The surface this antibody Fv covered was a mostly helical patch of a DUF2017 domain-containing protein from Microbacteriaceae, where hydrophobic side chains lay among charged ones.

Target sequence: MRVTRAGGEIVLEFADGESDVLRSLVDQYLEVVGSEVGSDPAHERLFPVAYRDDAPAAEEFTRYTRAGLVDRKAANAAQVSLALDEETVRLSPDAAERWLPLLTDLRLVIADRLGIRADDDEIPDTPAGEVYTWLGHLQESIITLLEES

Starting heavy and light chains: VH: QVQLQQSGPGLVKPSQTLSLTCGISGDSISGSSVLWNWLRQSPSRGLEWLGRTYYRSRWRNDYAVSMKSRITINPDTSRNQFSLQLNSVTPEDTAVYYCAREEEDLLLGIWVGMDVWGRGTLVTVSS VL: QSVLTQPPSASGTPGQRVTISCSGSSSKSSKFTINWYQQVPGKPPKLLIYYNDKRPSGVSDRFSGSKSGTSASLAISGLQSEDEADYYCEAVQLFSRATVFGGGTKLTVL

The predicted pose of the binder on its target:
């Protein structure tokens, strides 16, 4: 892929098949986001425990806020998925900033599948490891352009 | 235990549509880690990949660039099968046609080639 | 438009080690994998090697694969008469899923 700035926008140019892979990852991510707690081990990486106190109200508050977060993650993912219908994606700075949490979430799901727990863990030489690295490059490119103001 | 059973006519006249069906047993056509391929093989062209269908949140297709204008691959979830249609055939489309299961899911770390094949169907394009 | 080149034929005697090469263009970079298939006459292809060097369950460890850059190799050790078959390499691009087969190598066991 190629990430550039044009006219105050961030422009993502995907090579053949890259946008389809990213869309497929977003679709699979939505299945994880919509899953029950404990049904997918990656789920806990996406929804950290908000309270450590052992109080019933804290548990109920966590369940309530999680439903809202599920809706926001799903809405954001749907907008990203729609943008991927084009080989070239043009993002305002605000839209590009919304892509960053999604890319982080995708990498968290893949990290769980690969057994990556720490920042310095070795990335396996596998197709999933290559996609993990590729997502990291995409995210870093967007961050770099957003910081160049 | 996964088996693929091909069916369809072995003789097609030039300019007509070649139509084949691949039935699946022991697996689901809408499986999240599987791709369903059509290929063909002839003495002059060797083994050629034609295209695939697969389910990733929605049904998707990939087609070989050389075939894209003439080919359609459709899933049939109610019959657990998928079809190949190749329009406007010529004698150069004479080949043994195969369907094949491929296992791939980048999120699950699964990447296995075409591990289950149909037995093949010889299709002759002749007047 | 990647092309995979295999020698059209190879031969060996029982007990020998034979290698079959598979070479592609470097224009698509390093983001592809190689699979190998065996085809006995009258049968469909059978997967021997996936993801460069992995063997499916039920495939003999006499078969091994390797990949370096744009070149790949299938090795058959302890050659047996039943290894007489056609062998195809397949390259699969990581993202485009573009799939290309080599022309095949006819292995004769002398």
């Amino acid at each position: 892929m190629r990430v550039t700035r044009a006219g105050g926008e961030i422009v993502l140019e995907f090579a053949d098949g890259e946008s389809d892979v990213l869309r497929s990852l977003v679709d699979q991510y939505l299945e994880v986001v919509g899953s029950e707690v404990g049904s997918d081990p990656a789920h806990e990486r996406l929804f950290p425990v908000a309270y450590r106190d052992d109080a019933p109200a804290a548990e109920e508050f966590t369940r309530y806020t999680r439903a809202g977060l599920v809706d926001r993650k799903a809405a954001n993912a749907a907008q990203v998925s729609l943008a991927l219908d084009e080989e070239t994606v043009r993002l305002s700075p605000d839209a590009a900033e919304r892509w960053l949490p999604l890319l982080t979430d995708l990498r968290l799901v893949i990290a769980d599948r690969l057994g990556i727990r720490a920042d310095d863990d070795e990335i396996p030489d596998t197709p999933a490891g290559e996609v993990y690295t590729w997502l990291g490059h995409l995210q870093e490119s967007i961050i770099t352009l957003l910081e160049e103001s | 235990q996964v088996q693929l059973q091909q069916s369809g006519p072995g003789l097609v006249k030039p300019s007509q549509t070649l139509s084949l069906t691949c039935g699946i047993s022991g697996d689901s056509i809408s499986g999240s880690s599987v791709l369903w391929n059509w290929l063909r093989q002839s003495p002059s062209r060797g083994l050629e990949w034609l295209g695939r269908t697969y389910y990733r949140s929605r049904w998707r297709n990939d087609y070989a660039v050389s075939m894209k204008s003439r080919i359609t691959i459709n899933p049939d979830t109610s019959r657990n099968q998928f079809s190949l249609q190749l329009n406007s055939v010529t004698p150069e489309d004479t080949a043994v046609y195969y369907c094949a299961r491929e296992e791939e899911d980048l999120l699950l770390g699964i990447w296995v080639g075409m591990d289950v094949w149909g037995r093949g169907t010889l299709v002759t394009v002749s007047s | 438009q990647s092309v995979l080149t295999q020698p059209p034929s190879a031969s060996g005697t029982p007990g020998q080690r034979v290698t079959i090469s598979c070479s592609g263009s470097s224009s698509k970079s390093s983001k592809f994998t190689i699979n190998w298939y065996q085809q006995v006459p009258g049968k469909p292809p059978k997967l021997l090697i996936y993801y460069n060097d992995k063997r499916p369950s039920g495939v003999s460890d006499r078969f091994s694969g390797s990949k370096s850059g744009t070149s790949a190799s299938l090795a058959i050790s302890g050659l047996q008469s039943e290894d007489e078959a056609d062998y195809y390499c397949e390259a699969v691009q990581l993202f485009s899923r573009a799939t290309v087969f080599g022309g095949g190598t006819k292995l004769t066991v002398l």

Numbering runs sequentially along each chain and follows no antibody scheme. All structures and changes in binding came from computer prediction, with nothing measured at the bench. The starting Fv served as the first lead.

The first design swapped S to N at heavy position 57 and F to L at light position 95. The serine had rested against target D27, and the phenylalanine against target G17, E18, V21 and W134. The pair left the predicted hold far looser than the current lead's. No reliable binding pose emerged, so neither swap could be singled out.

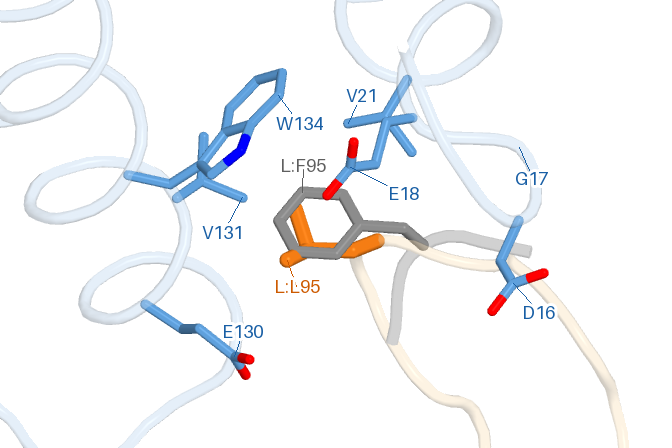
F to L at light position 95 near target E18, V21 and W134, with the old side chain gray, the new one orange and target residues blue. The close-ups each come from a single predicted structure, whose polar contacts are dashed; the text goes by what most predictions agree on, which may be fewer bonds.

Next came R to S at heavy position 58 and D to E at heavy position 105. The arginine had sat near the like charge of target R23, while the aspartate grazed target Q28. Predicted binding was about level with the current lead, which stayed. The serine made no lasting contact and the glutamate still only grazed Q28, so removing the apparent repulsion seemed to buy little.

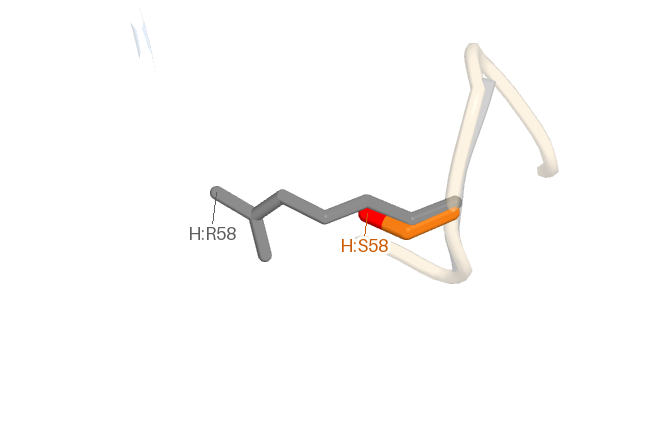
R to S at heavy position 58, with the old binder laid onto the new pose and no target residue close enough to draw.

In light CDR3, L to W at position 94 was paired with S to F at position 96. The leucine had leaned on target P127 and E130, and the serine on target D16. These swaps yielded a much looser predicted binder. The model found no dependable pose, perhaps because the added rings crowded the loop.

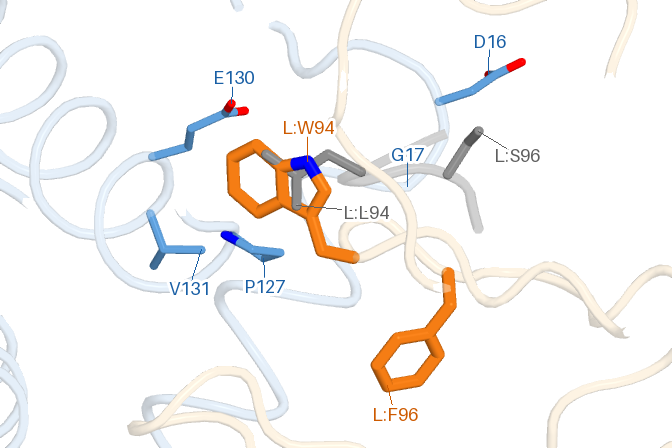
L to W at light position 94 and S to F at light position 96, with target D16, P127 and E130.

A lone swap, L to Y at heavy position 107, replaced a side chain nestled against target L25, Q28, V109 and I110. It left the modelled grip about as it was and was not kept. Tyrosine retained those neighbors, reached target R113 and hydrogen-bonded to the L25 backbone. The site apparently had room for a ring without rewarding it.

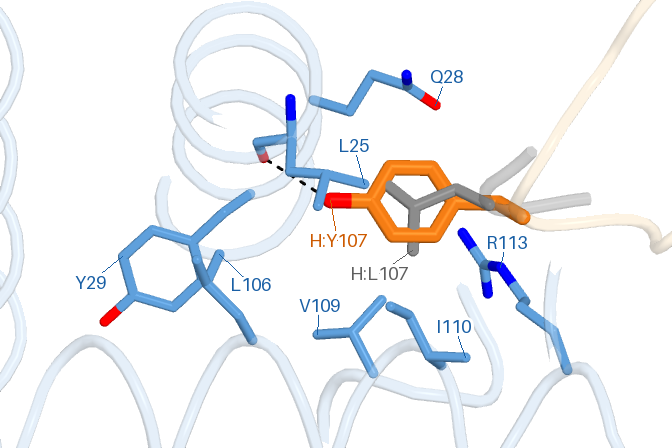
L to Y at heavy position 107 among target L25, Q28, V109, I110 and R113.

The following design combined S to T at heavy position 57, R to G at heavy position 60 and F to L at light position 95. The serine had touched target D27, the arginine had salt-bridged D27 while lying against target R23, and the phenylalanine had covered the patch around target V21 and W134. The computed result was parity, so the current lead remained. The pose shifted: threonine hydrogen-bonded to the D27 backbone, heavy R58 took over the salt bridge, and leucine met target E130, V131 and W134. Tolerance of leucine here cast suspicion on the earlier asparagine at heavy 57, though the accompanying swaps might have compensated.

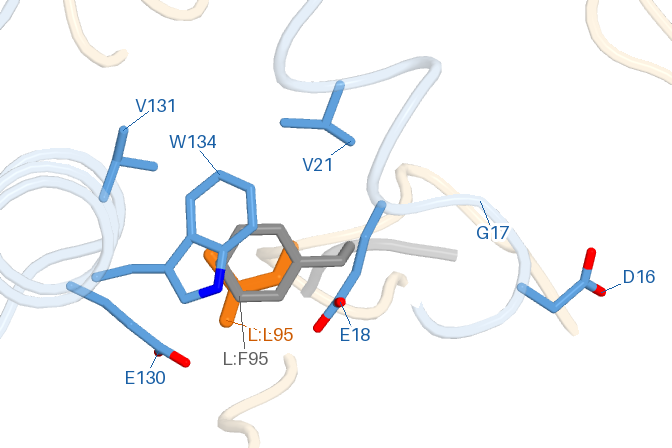
F to L at light position 95 beside target E130, V131 and W134.

Another design swapped I to L at heavy position 110, which had no steady contact, and S to T at light position 96, next to target D16. It yielded a tighter predicted binder and became the current lead. Neither position gained a partner, although light T33 now met target P127. The contacts did not explain the gain, and a subtle change in loop shape was only a possibility.

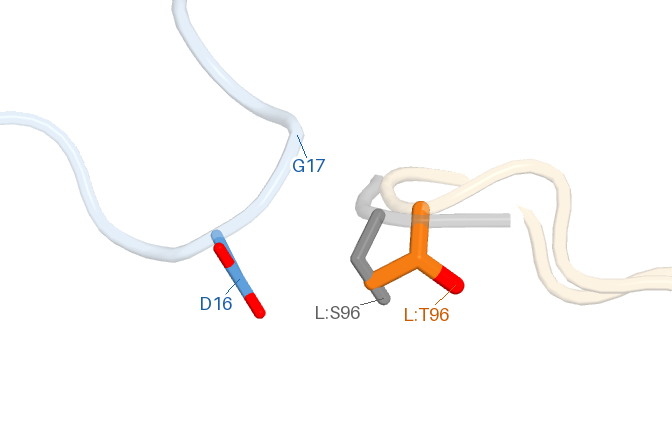
S to T at light position 96 with target D16 and G17.

Then L to I at heavy position 106 joined T to R at light position 33 and T to N at light position 96. The leucine had packed against target V21 and L25, its backbone bonded to target Q28, while the threonines touched target P127 and D16 respectively. The predicted hold became far looser. Isoleucine added target V131 but lacked the Q28 bond, and asparagine lost D16. Arginine salt-bridged target E130 as light K31 let go of it, suggesting that the new charge merely displaced an existing partner.

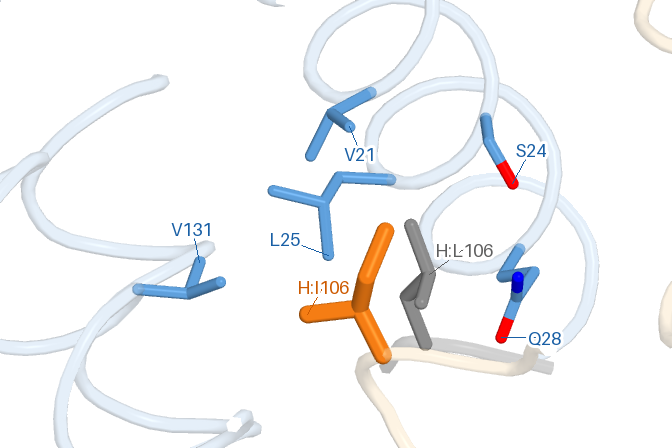
L to I at heavy position 106 with target V21, L25, Q28 and V131.

The swap of L to I at heavy position 108 altered a residue lying against target R113. Predicted binding fell below the current lead's. The pose moved, isoleucine landed on target P127 and A128, and heavy L106 and L107 both left target L25. Branching closer to the backbone may have disturbed the seating of heavy CDR3.

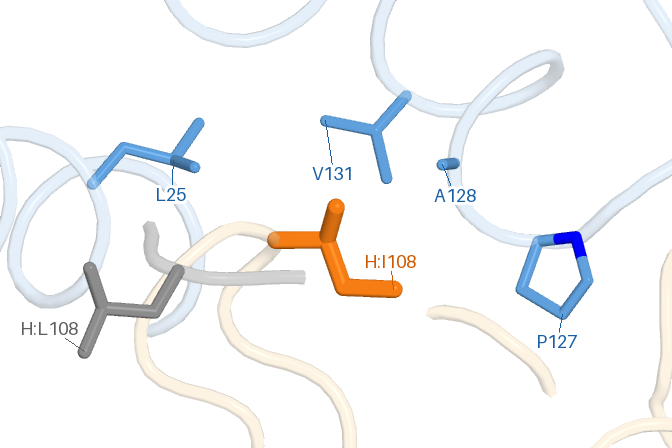
L to I at heavy position 108 near target P127 and A128, with the old binder laid onto the new pose.

One residue along, G to L at heavy position 109 put a side chain where there had been no steady contact. This yielded a tighter binder in the model and was carried forward. Leucine packed against target L25, A128 and V131, taking over L25 from heavy L106 and L107, while light S29 and S30 gained hydrogen bonds to target D125. It probably filled hydrophobic space that glycine had left open.

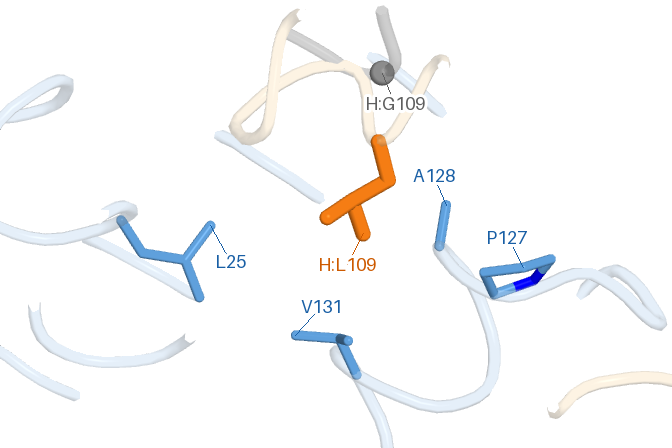
G to L at heavy position 109 with target L25, P127, A128 and V131.

In light CDR1, S to G at position 30 changed a residue that had touched target D125 and T126, bonding to D125 through its backbone and also to target E130. The swap left the expected hold much looser. Glycine made no stable contact, light S29 lost D125, and light K28 lost its salt bridge to E130. Despite some new contacts elsewhere, a more flexible loop without the hydroxyl seemed unable to sustain this polar network.

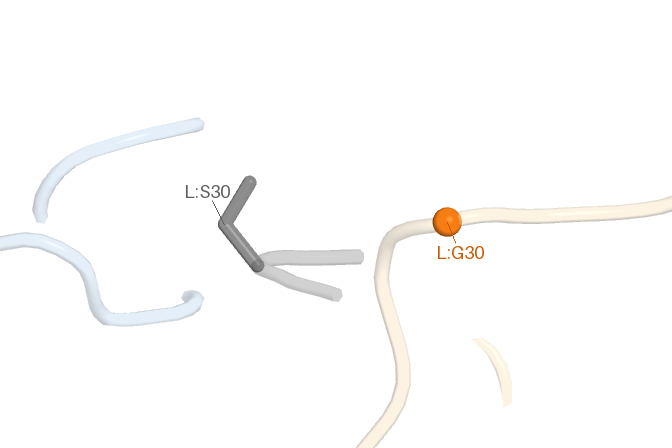
S to G at light position 30, with the old binder laid onto the new pose and no target residue within drawing range.

The next design took R to Q at heavy position 60, T to A at light position 33 and L to V at light position 94. The arginine had by now salt-bridged target D20, still near target R23. The threonine had touched target P127, and the leucine target P127, E130 and V131. Predicted binding showed a gain, making this the current lead. Glutamine hydrogen-bonded to D20 without a charge to repel R23, alanine kept P127, and valine met target V21, P127 and V131. Less repulsion and a closer fit were both plausible, but no swap was tested alone.

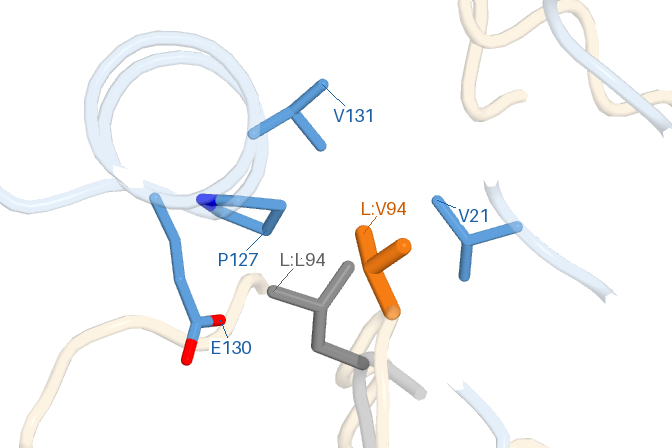
L to V at light position 94 with target V21, P127, E130 and V131.

On this new background, L to I at heavy position 108 again replaced the leucine resting on target R113. It yielded a far looser predicted binder. Isoleucine stayed on R113, but heavy L107 lost target I110, light A33 lost target P127 and light K31 lost target D125. As before, the side chain's shape seemed to affect how its neighbors sat.

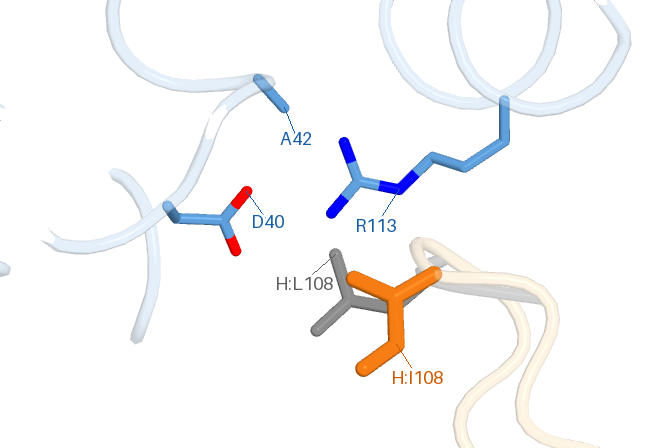
L to I at heavy position 108 with target D40, A42 and R113.

A further design paired S to W at heavy position 57 with Y to V at light position 51. The serine had hydrogen-bonded to target D27, and the tyrosine had bonded to target T126 while packing on P127. The modelled grip ended up much looser. Tryptophan only brushed D27, valine hardly reached P127, and heavy Q60 lost its bond to target D20. Each swap removed a hydroxyl, and either could have caused the drop.

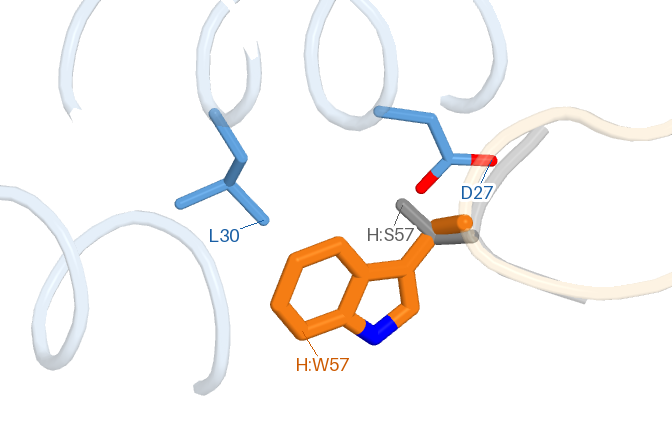
S to W at heavy position 57 near target D27 and L30, with the old binder laid onto the new pose.

The swaps D to I at heavy position 105, Y to T at light position 51 and F to E at light position 95 were also tried together. The aspartate had lain against target Q28, the tyrosine against target T126 and P127, and the phenylalanine against target E18, V21, E130, V131 and W134. The result was a large loss in predicted binding. No trustworthy pose remained to show why, though glutamate would be expected to suit a hydrophobic patch flanked by acids poorly.

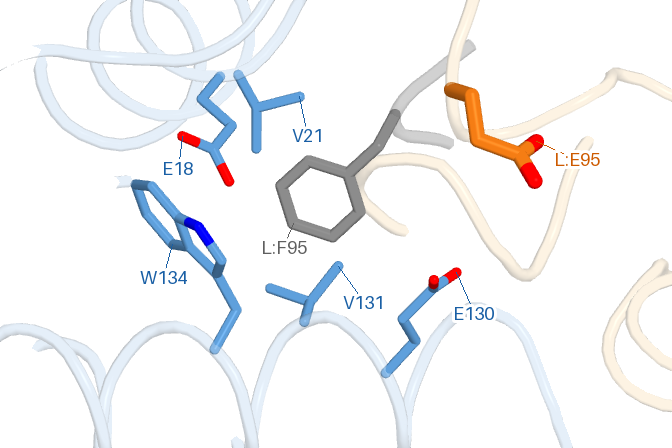
F to E at light position 95 with target E18, V21, E130, V131 and W134, the variant laid onto the earlier design's pose.

The best design overall was thus the lead that introduced heavy Q60, light A33 and light V94, and inherited heavy L109, heavy L110 and light T96. It had a confidently modelled interface and was predicted to bind far better than the starting Fv.

Final sequences: VH: QVQLQQSGPGLVKPSQTLSLTCGISGDSISGSSVLWNWLRQSPSRGLEWLGRTYYRSRWQNDYAVSMKSRITINPDTSRNQFSLQLNSVTPEDTAVYYCAREEEDLLLLLWVGMDVWGRGTLVTVSS VL: QSVLTQPPSASGTPGQRVTISCSGSSSKSSKFAINWYQQVPGKPPKLLIYYNDKRPSGVSDRFSGSKSGTSASLAISGLQSEDEADYYCEAVQVFTRATVFGGGTKLTVL

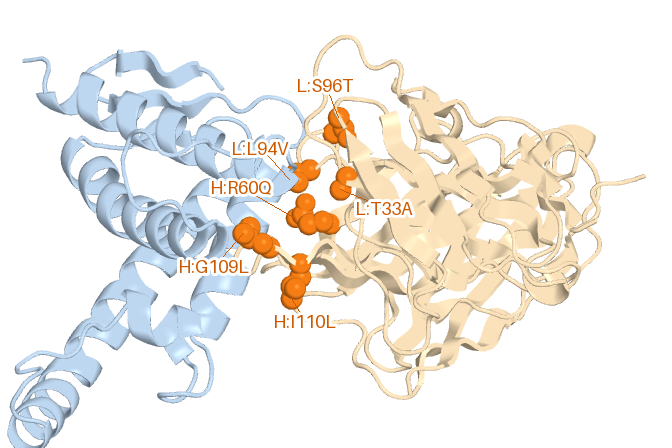
The whole final complex, with the target pale blue, the binder pale orange and side chains that differ from the start as orange spheres.

For this target, the predictions favored a hydrophobic center formed by leucines at heavy 106 to 109, covering target V21, L25, I110, L114, A128 and the side chain of R113. Heavy 107 also accepted tyrosine, but heavy 108 preferred leucine to isoleucine in both backgrounds. Light 95 suited a nonpolar side chain against target V131 and W134, while target P127 was covered by heavy W111, light Y51 and the compact light A33 and V94.

Around the rim, the predictions favored neutral hydrogen bonders: serine at light 30 for target D125, a small hydroxyl at heavy 57 for target D27, and glutamine at heavy 60 for target D20. The clearest swaps to avoid were glycine at light 30 and isoleucine at heavy 108. Bulky rings at light 94, light 96 or heavy 57, a shorter residue at light 51, arginine at light 33 and an acid at light 95 were also disfavored, though only in combination with other swaps.